# A nanobody at the surface of an AAA-ATPase

Our target is an AAA-ATPase, or possibly a single domain of one.

Target sequence: MTTLTEQIRTSNTVELTVDRQSGKTETLIRVAIADAMSGRRVLFGTYRWTVARNTFDRIANEVDNDWITRIRRSAGNLRIELVNGGLIDVRAVTTNSHRGWDCDTVILDDAHEYEQHIATAIVCTNASPNPRVYIARVS

The binder is a nanobody of 116 residues.

Starting sequence: QVQLVESGGGLVRTGGSLRLSCAASGSVSSIKVAKWYRQAPGLQREWIATIKSDGKIHYASSVEGRFTGSRENEETVYLYLNNLEPEDTAVYYCEVYLEDDDESYWGQGTQVTVSS

Structure prediction before any mutation:
């Protein structure tokens, strides 16, 4: 059973607080894929590299392979690129993880683990004409 | 060392046709994926078509049925633009990924102008 403790919505931002094992991450993965399939550049953030790699593998398994044009795996860069220019970049959020990045959607999973970095992480949406921000926490 | 050149643009009348070419040189690697985009003045760059290494081609709905992509060989892809309209006026770009390279490459673009 998924328990939603709190949802806060502003113009372009959705904030969720849910219990552990609520299906939070799977829901956010589906949002990431849907946005990328519509041509958006998606940043999927989490709190450490090993979690980022696990999330990336789950996304790669869920994306329709026919839509994938490139998968990049290198130190600090986990990216799936799609036929229509959409992409999903998965990262561990750190002080500088956002530099040099332009995106349309930011998804911050387990954001309670890196609260002080949230504001700088969402800077990548500044150039987007239609930014979307999702911030999810565990209570 | 890798050079990517688009060509084939020009001035055509409404209803005309052009064949754009995107050629990679300076490498022994073959094109894995080629993507075509266009950008009209004052507008955002628009994705048009993608040619994958398996021969499958995807089109944006705005050009499907009028534009046809093809792969000539390991280093060259084409985009056939048919039944051109003034709204197709733009600089056309290709972006390619090579089989053995972790980088993507862009050409400088080729101008297509469709007059009424």
């Amino acid at each position: 059973m998924t328990t939603l403790t709190e949802q806060i919505r502003t113009s372009n931002t959705v904030e969720l607080t849910v219990d552990r094992q609520s299906g939070k991450t799977e829901t956010l993965i589906r949002v990431a894929i849907a946005d990328a399939m519509s041509g958006r550049r998606v940043l999927f953030g989490t709190y450490r590299w090993t979690v980022a790699r696990n999330t990336f593998d789950r996304i790669a398994n869920e994306v329709d392979n026919d839509w994938i044009t490139r998968i990049r795996r290198s130190a600090g860069n986990l990216r799936i690129e799609l036929v229509n220019g959409g992409l999903i970049d998965v990262r561990a959020v750190t002080t500088n993880s956002h530099r040099g990045w332009d995106c349309d959607t930011v998804i911050l999973d387990d954001a309670h683990e890196y609260e002080q970095h949230i504001a700088t992480a969402i800077v990548c949406t500044n150039a987007s004409p239609n930014p979307r921000v999702y911030i999810a926490r565990v209570s | 060392q890798v050079q990517l050149v688009e060509s084939g643009g020009g001035l055509v009348r409404t209803g005309g046709s052009l064949r754009l070419s995107c050629a990679a040189s300076g490498s022994v690697s073959s094109i894995k994926v080629a993507k075509w985009y266009r950008q009209a003045p004052g507008l955002q760059r628009e994705w048009i078509a993608t040619i994958k290494s398996d021969g499958k081609i995807h089109y944006a709905s705005s050009v499907e049925g009028r534009f046809t992509g093809s792969r000539e060989n390991e280093e060259t892809v084409y985009l056939y633009l048919n039944n051109l309209e003034p709204e197709d006026t733009a600089v056309y770009y290709c972006e390619v990924y090579l089989e053995d390279d972790d980088e993507s490459y862009w050409g400088q673009g080729t101008q297509v102008t469709v007059s009424s």

Numbering runs sequentially along each chain, not by an antibody scheme. All the structures and binding effects we will discuss are computed, and none has been measured.

Let's get our bearings on the site. The target offers a helical stretch from N65 to W67, strands carrying T69, R70, R72, E81 and L82, and a loop holding V83 and N84. At the outset, the binder's W47, T50 and H58 gather around the target's V83. CDR1 lies against T69, the CDR2 lysines reach toward D66, and CDR3 faces R70, R72 and E81.

We take one replacement at a time and compare each mutant with the working design, the best one so far.

## CDR1 and CDR3 along the strands

We begin with S29R, which probably leaves the binder holding the target just as tightly. In this part of CDR1, neither serine nor the much longer arginine makes a lasting contact with the target. The added charge seems to have no partner, and we keep serine.

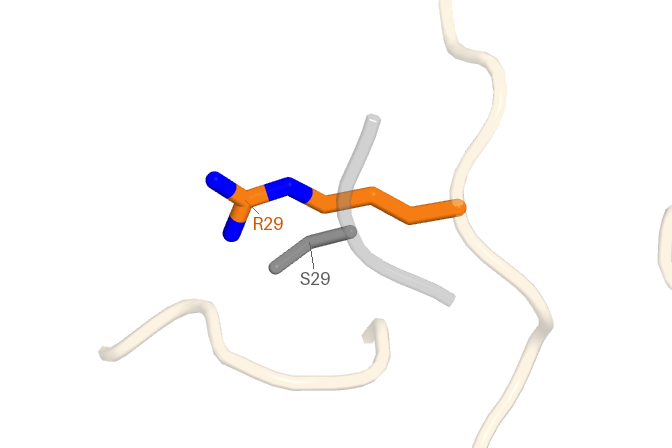
The binder's S29R, with no target residue near enough to draw; in these close-ups the old side chain is gray, the new one orange and target residues blue. Dashes in these pictures mark polar contacts in a single prediction; the discussion ignores those that don't recur across predictions.

D102E, in CDR3, is predicted to give an equally good binder. The aspartate hydrogen-bonds through its backbone to the target's R72, and the glutamate does so to both R70 and R72. Since these are main-chain bonds, a longer acid may have little to add. Aspartate stays.

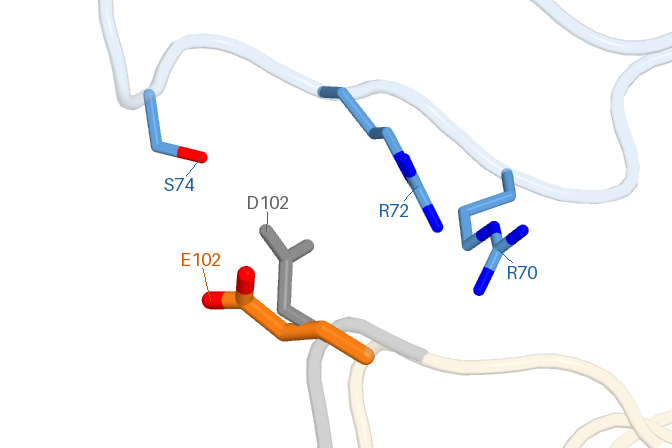
D102E with the target's R70, R72 and S74.

For V33L, the expected effect on affinity is detrimental. This CDR1 valine rests against the target's T69, and with leucine the model cannot place the binder reliably. We have no new contacts to inspect, but a snug spot could well suit the compact valine better. We keep it.

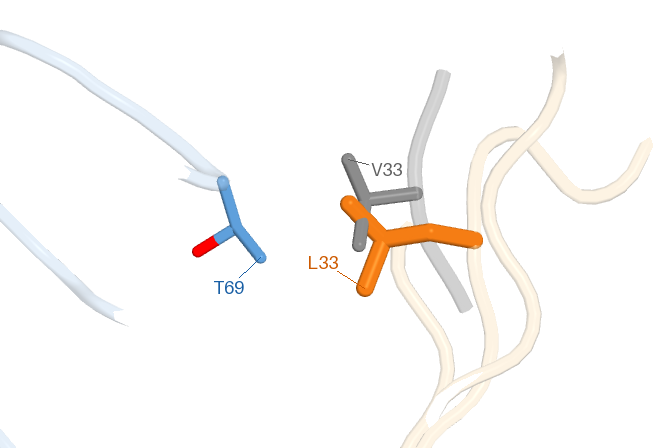
V33L beside the target's T69.

Compare K35L with the working design, and the computed outcome is strongly negative for binding. This CDR1 lysine lies against the target's T69 and V83 and hydrogen-bonds to T69 and the backbone of L82. Leucine yields no dependable binding arrangement. It changes both shape and polarity, so this mutant alone cannot tell us which matters. Lysine remains.

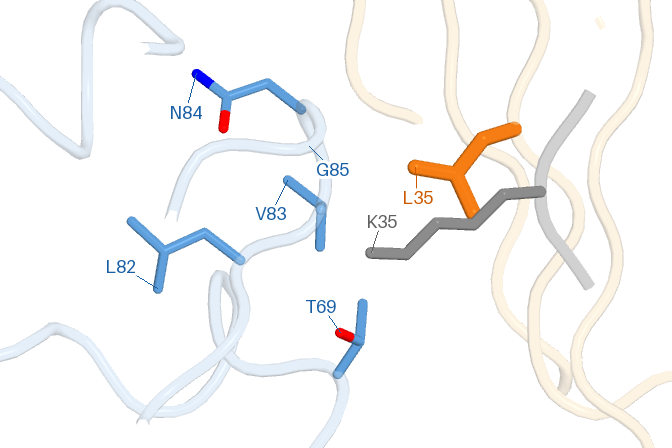
K35L with the target's T69, L82, V83, N84 and G85.

Per the model, binding moves upward after Y97Q. The CDR3 tyrosine leans on the target's R70 and E81 and hydrogen-bonds to E81. Glutamine keeps only the contact with R70, but nearby the binder's D102 gains a salt bridge to R72. Perhaps the slimmer side chain lets the loop settle where those charges can pair. Y97Q joins the working design.

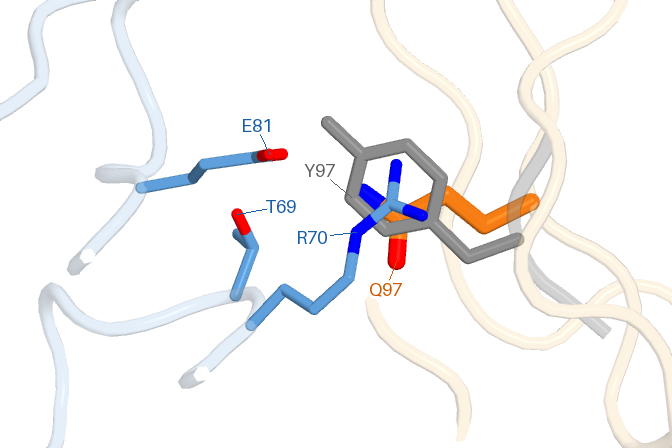
Y97Q with the target's T69, R70 and E81.

Back in CDR1, K32R probably leaves the grip on the target as it is. Lysine only grazes the target's T69, whereas arginine hydrogen-bonds to its backbone but also brings positive charge close to R70. Elsewhere, the binder's Q97 gains a hydrogen bond to E81, and D102 a salt bridge to R70. Repulsion may offset these gains, and we do not adopt the replacement.

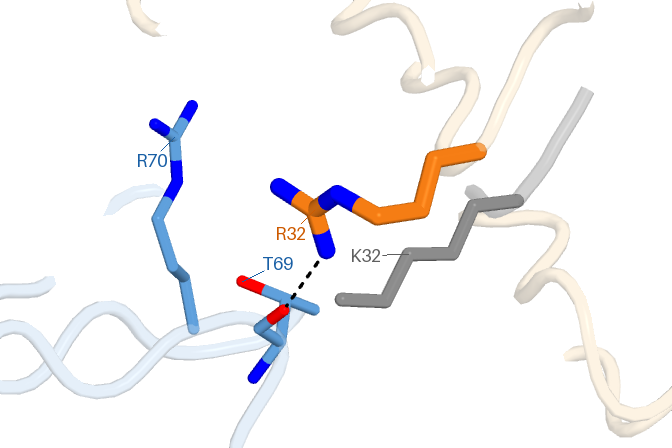
K32R near the target's T69 and R70.

At the same position, K32T also makes an equally good binder in the prediction. Threonine has no persistent contact with the target. The binder's K56 stops nestling against D66, and D102 loses its salt bridge to R72, so that bridge cannot be the whole story of binding. Position 32 looks tolerant, and we leave it as lysine.

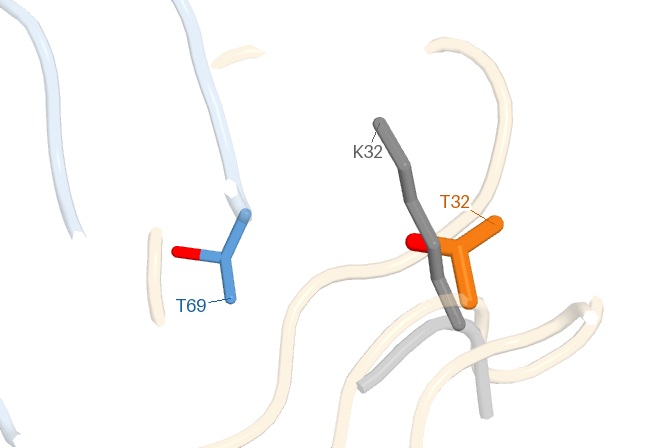
K32T near the target's T69.

## CDR2 and the loop at V83

Now T50Y, whose expected effect on affinity is severely detrimental. The binder's threonine sits against the target's V83 and hydrogen-bonds to its backbone. With tyrosine, no trustworthy model of the complex emerges. A large ring probably cannot fit where a small side chain makes such a close approach, and threonine stays.

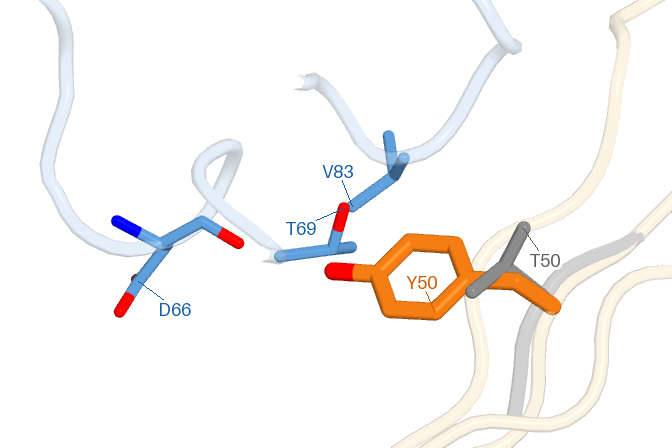
T50Y laid onto the earlier design's pose, with the target's D66, T69 and V83.

Set against the working design, H58N is computed to be sharply negative for binding. The binder's histidine also rests on the target's V83, and with asparagine the binder's placement becomes uncertain. Asparagine can mimic some of histidine's hydrogen bonding, but it lacks the ring, which may be what this nonpolar contact needs. We keep histidine.

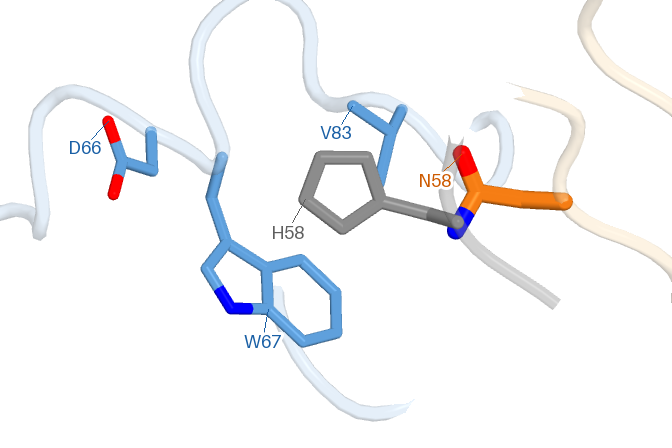
H58N with the target's D66, W67 and V83.

With the longer amide, H58Q, modelled binding moves steeply downward as well. Glutamine does reach the target's V83, although the binder's K56 no longer lies against D66. That modest change hardly explains so large a drop. Taken together, the two mutants suggest that the ring's shape matters beyond simply touching V83. Histidine remains.

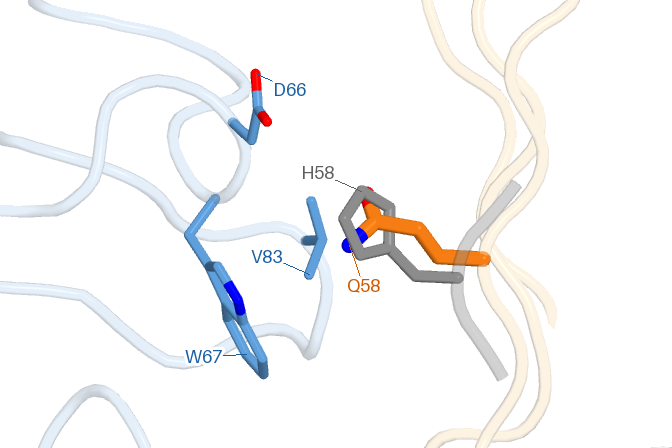
H58Q with the target's D66, W67 and V83.

## Lysines facing T69 and the target's backbone

K35I probably leaves the binder attached just as tightly. Isoleucine gives up the lysine's hydrogen bonds to the target's T69 and L82 and only brushes V83, while the binder's K32 picks up a hydrogen bond to the T69 backbone. So the lysine's polar contacts are dispensable here. Why isoleucine fares so much better than its isomer leucine is not clear from the contacts. With no gain, we keep lysine.

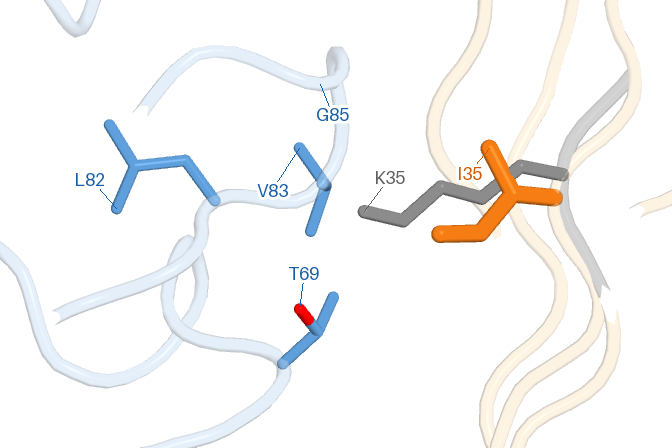
K35I with the target's T69, L82, V83 and G85.

K52Y, in CDR2, leaves us with a much weaker predicted binder. The lysine hydrogen-bonds to the backbone of the target's D66 and I68, and the tyrosine mutant has no convincing bound position. An amino group on a flexible chain is well suited to reaching backbone carbonyls, and a rigid ring probably cannot follow. Lysine stays.

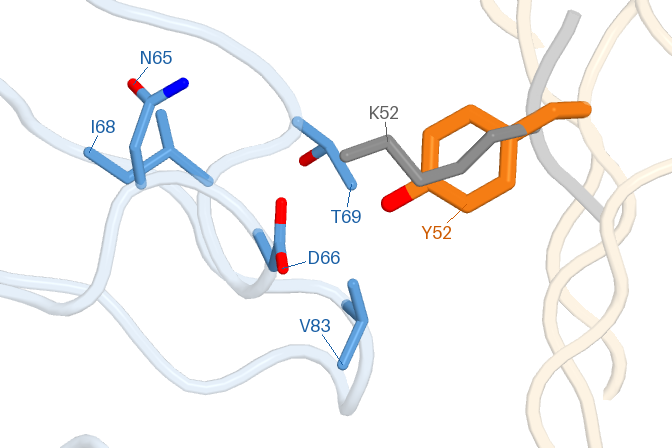
K52Y with the target's N65, D66, I68, T69 and V83.

## Between the arginines and V83

For S104T, no effect on affinity is expected. This CDR3 serine hydrogen-bonds to the target's R70, and threonine does the same. The hydroxyl is preserved and the extra methyl group seems to be neither help nor hindrance, so we carry on with serine.

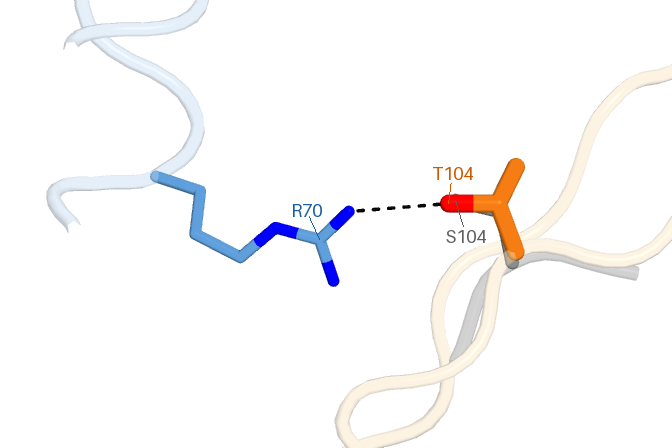
S104T beside the target's R70.

Returning to CDR1, K35V is computed to be negative for binding relative to the working design. Like isoleucine, valine loses the lysine's bonds and makes only glancing contact with the target's V83. The binder's Q97 gains a hydrogen bond to R70, apparently without making up the loss. Valine may fill too little space, while leucine may branch in the wrong place, but that is inference. We retain lysine.

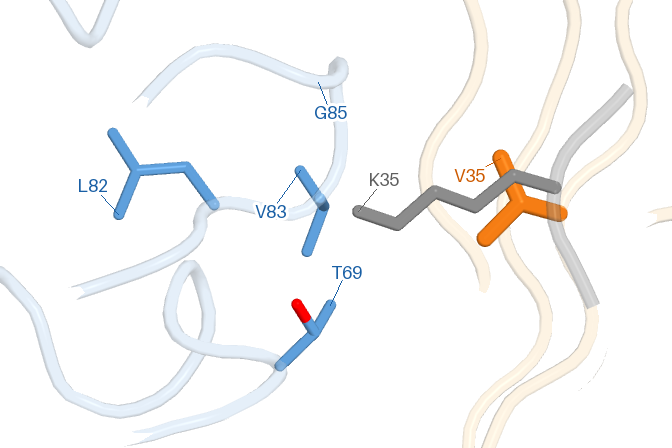
K35V with the target's T69, L82, V83 and G85.

According to the model, D102P moves binding downward. In the working design, this aspartate bonds through its backbone to the target's R70 and R72 and forms a salt bridge with R72. Proline keeps only the backbone bond to R70. It has no charge, lacks an amide hydrogen and restricts the chain, any of which could cost the hold on R72. Aspartate stays.

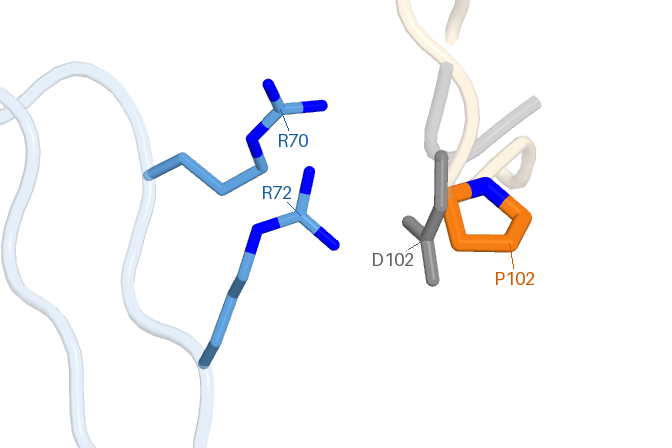
D102P with the target's R70 and R72.

S104F probably leaves the binder holding the target far less tightly. Phenylalanine lies against the target's R70 where serine offered a hydrogen bond. The binder's D102 gains a salt bridge to R70 but loses its backbone bond to R72, and K35 loses its hydrogen bond to T69. A bulky nonpolar ring seems to unsettle this charged patch, and we set it aside.

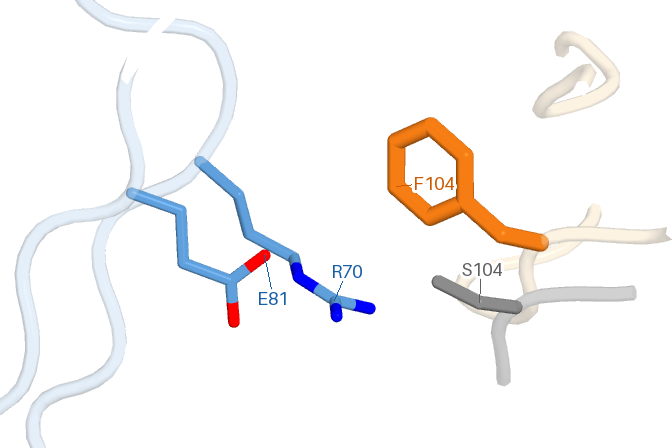
S104F with the target's R70 and E81.

S104D is predicted to make a stronger binder. Aspartate turns the hydrogen bond with the target's R70 into a salt bridge. It also comes close to the like-charged E81, and the binder's K35 again loses its hydrogen bond to T69, but pairing with the arginine appears to outweigh both. S104D enters the working design.

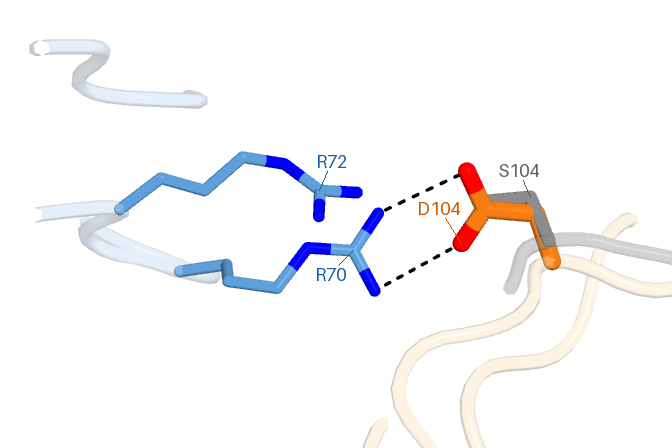
S104D with the target's R70 and R72.

## What this surface asks of a binder

The best design overall carries Y97Q/S104D. It is predicted to bind far better than the starting nanobody, with moderate confidence in the modelled interface.

Final sequence: QVQLVESGGGLVRTGGSLRLSCAASGSVSSIKVAKWYRQAPGLQREWIATIKSDGKIHYASSVEGRFTGSRENEETVYLYLNNLEPEDTAVYYCEVQLEDDDEDYWGQGTQVTVSS

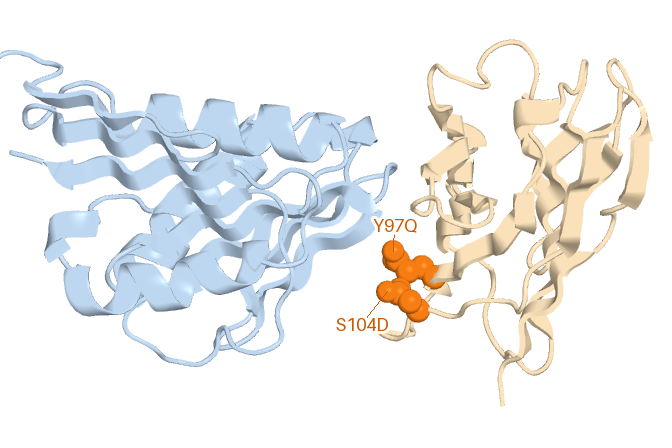
The final complex, with the target pale blue, the binder pale orange and the side chains that differ from the start as orange spheres.

So what do the predictions favor? Around the target's V83, they favor a close fit, with the binder's small, polar T50 and the ring of H58, which in the final model also touches D66 and W67. They favor the compact V33 against T69, and K52 reaching the backbone of D66 and I68. Position 35 takes lysine or isoleucine. The binder's W47 on V83 and N84, K56 paired with D66, and Q44 against P129 also contribute contacts, though none is tested by replacement.

The predicted gains come from CDR3, facing the target's arginines. Here the preference is for glutamine over tyrosine at 97, an acid at 102 near R72, and aspartate at 104 to pair with R70. The binder's positions 29 and 32 seem to offer little leverage.

The predictions argue against aromatic rings at 50, 52 and 104, amides in place of H58, leucine at 33 or 35, valine at 35, and proline at 102. On this target, they favor preserving the fit around V83 and meeting the arginines with short acidic side chains.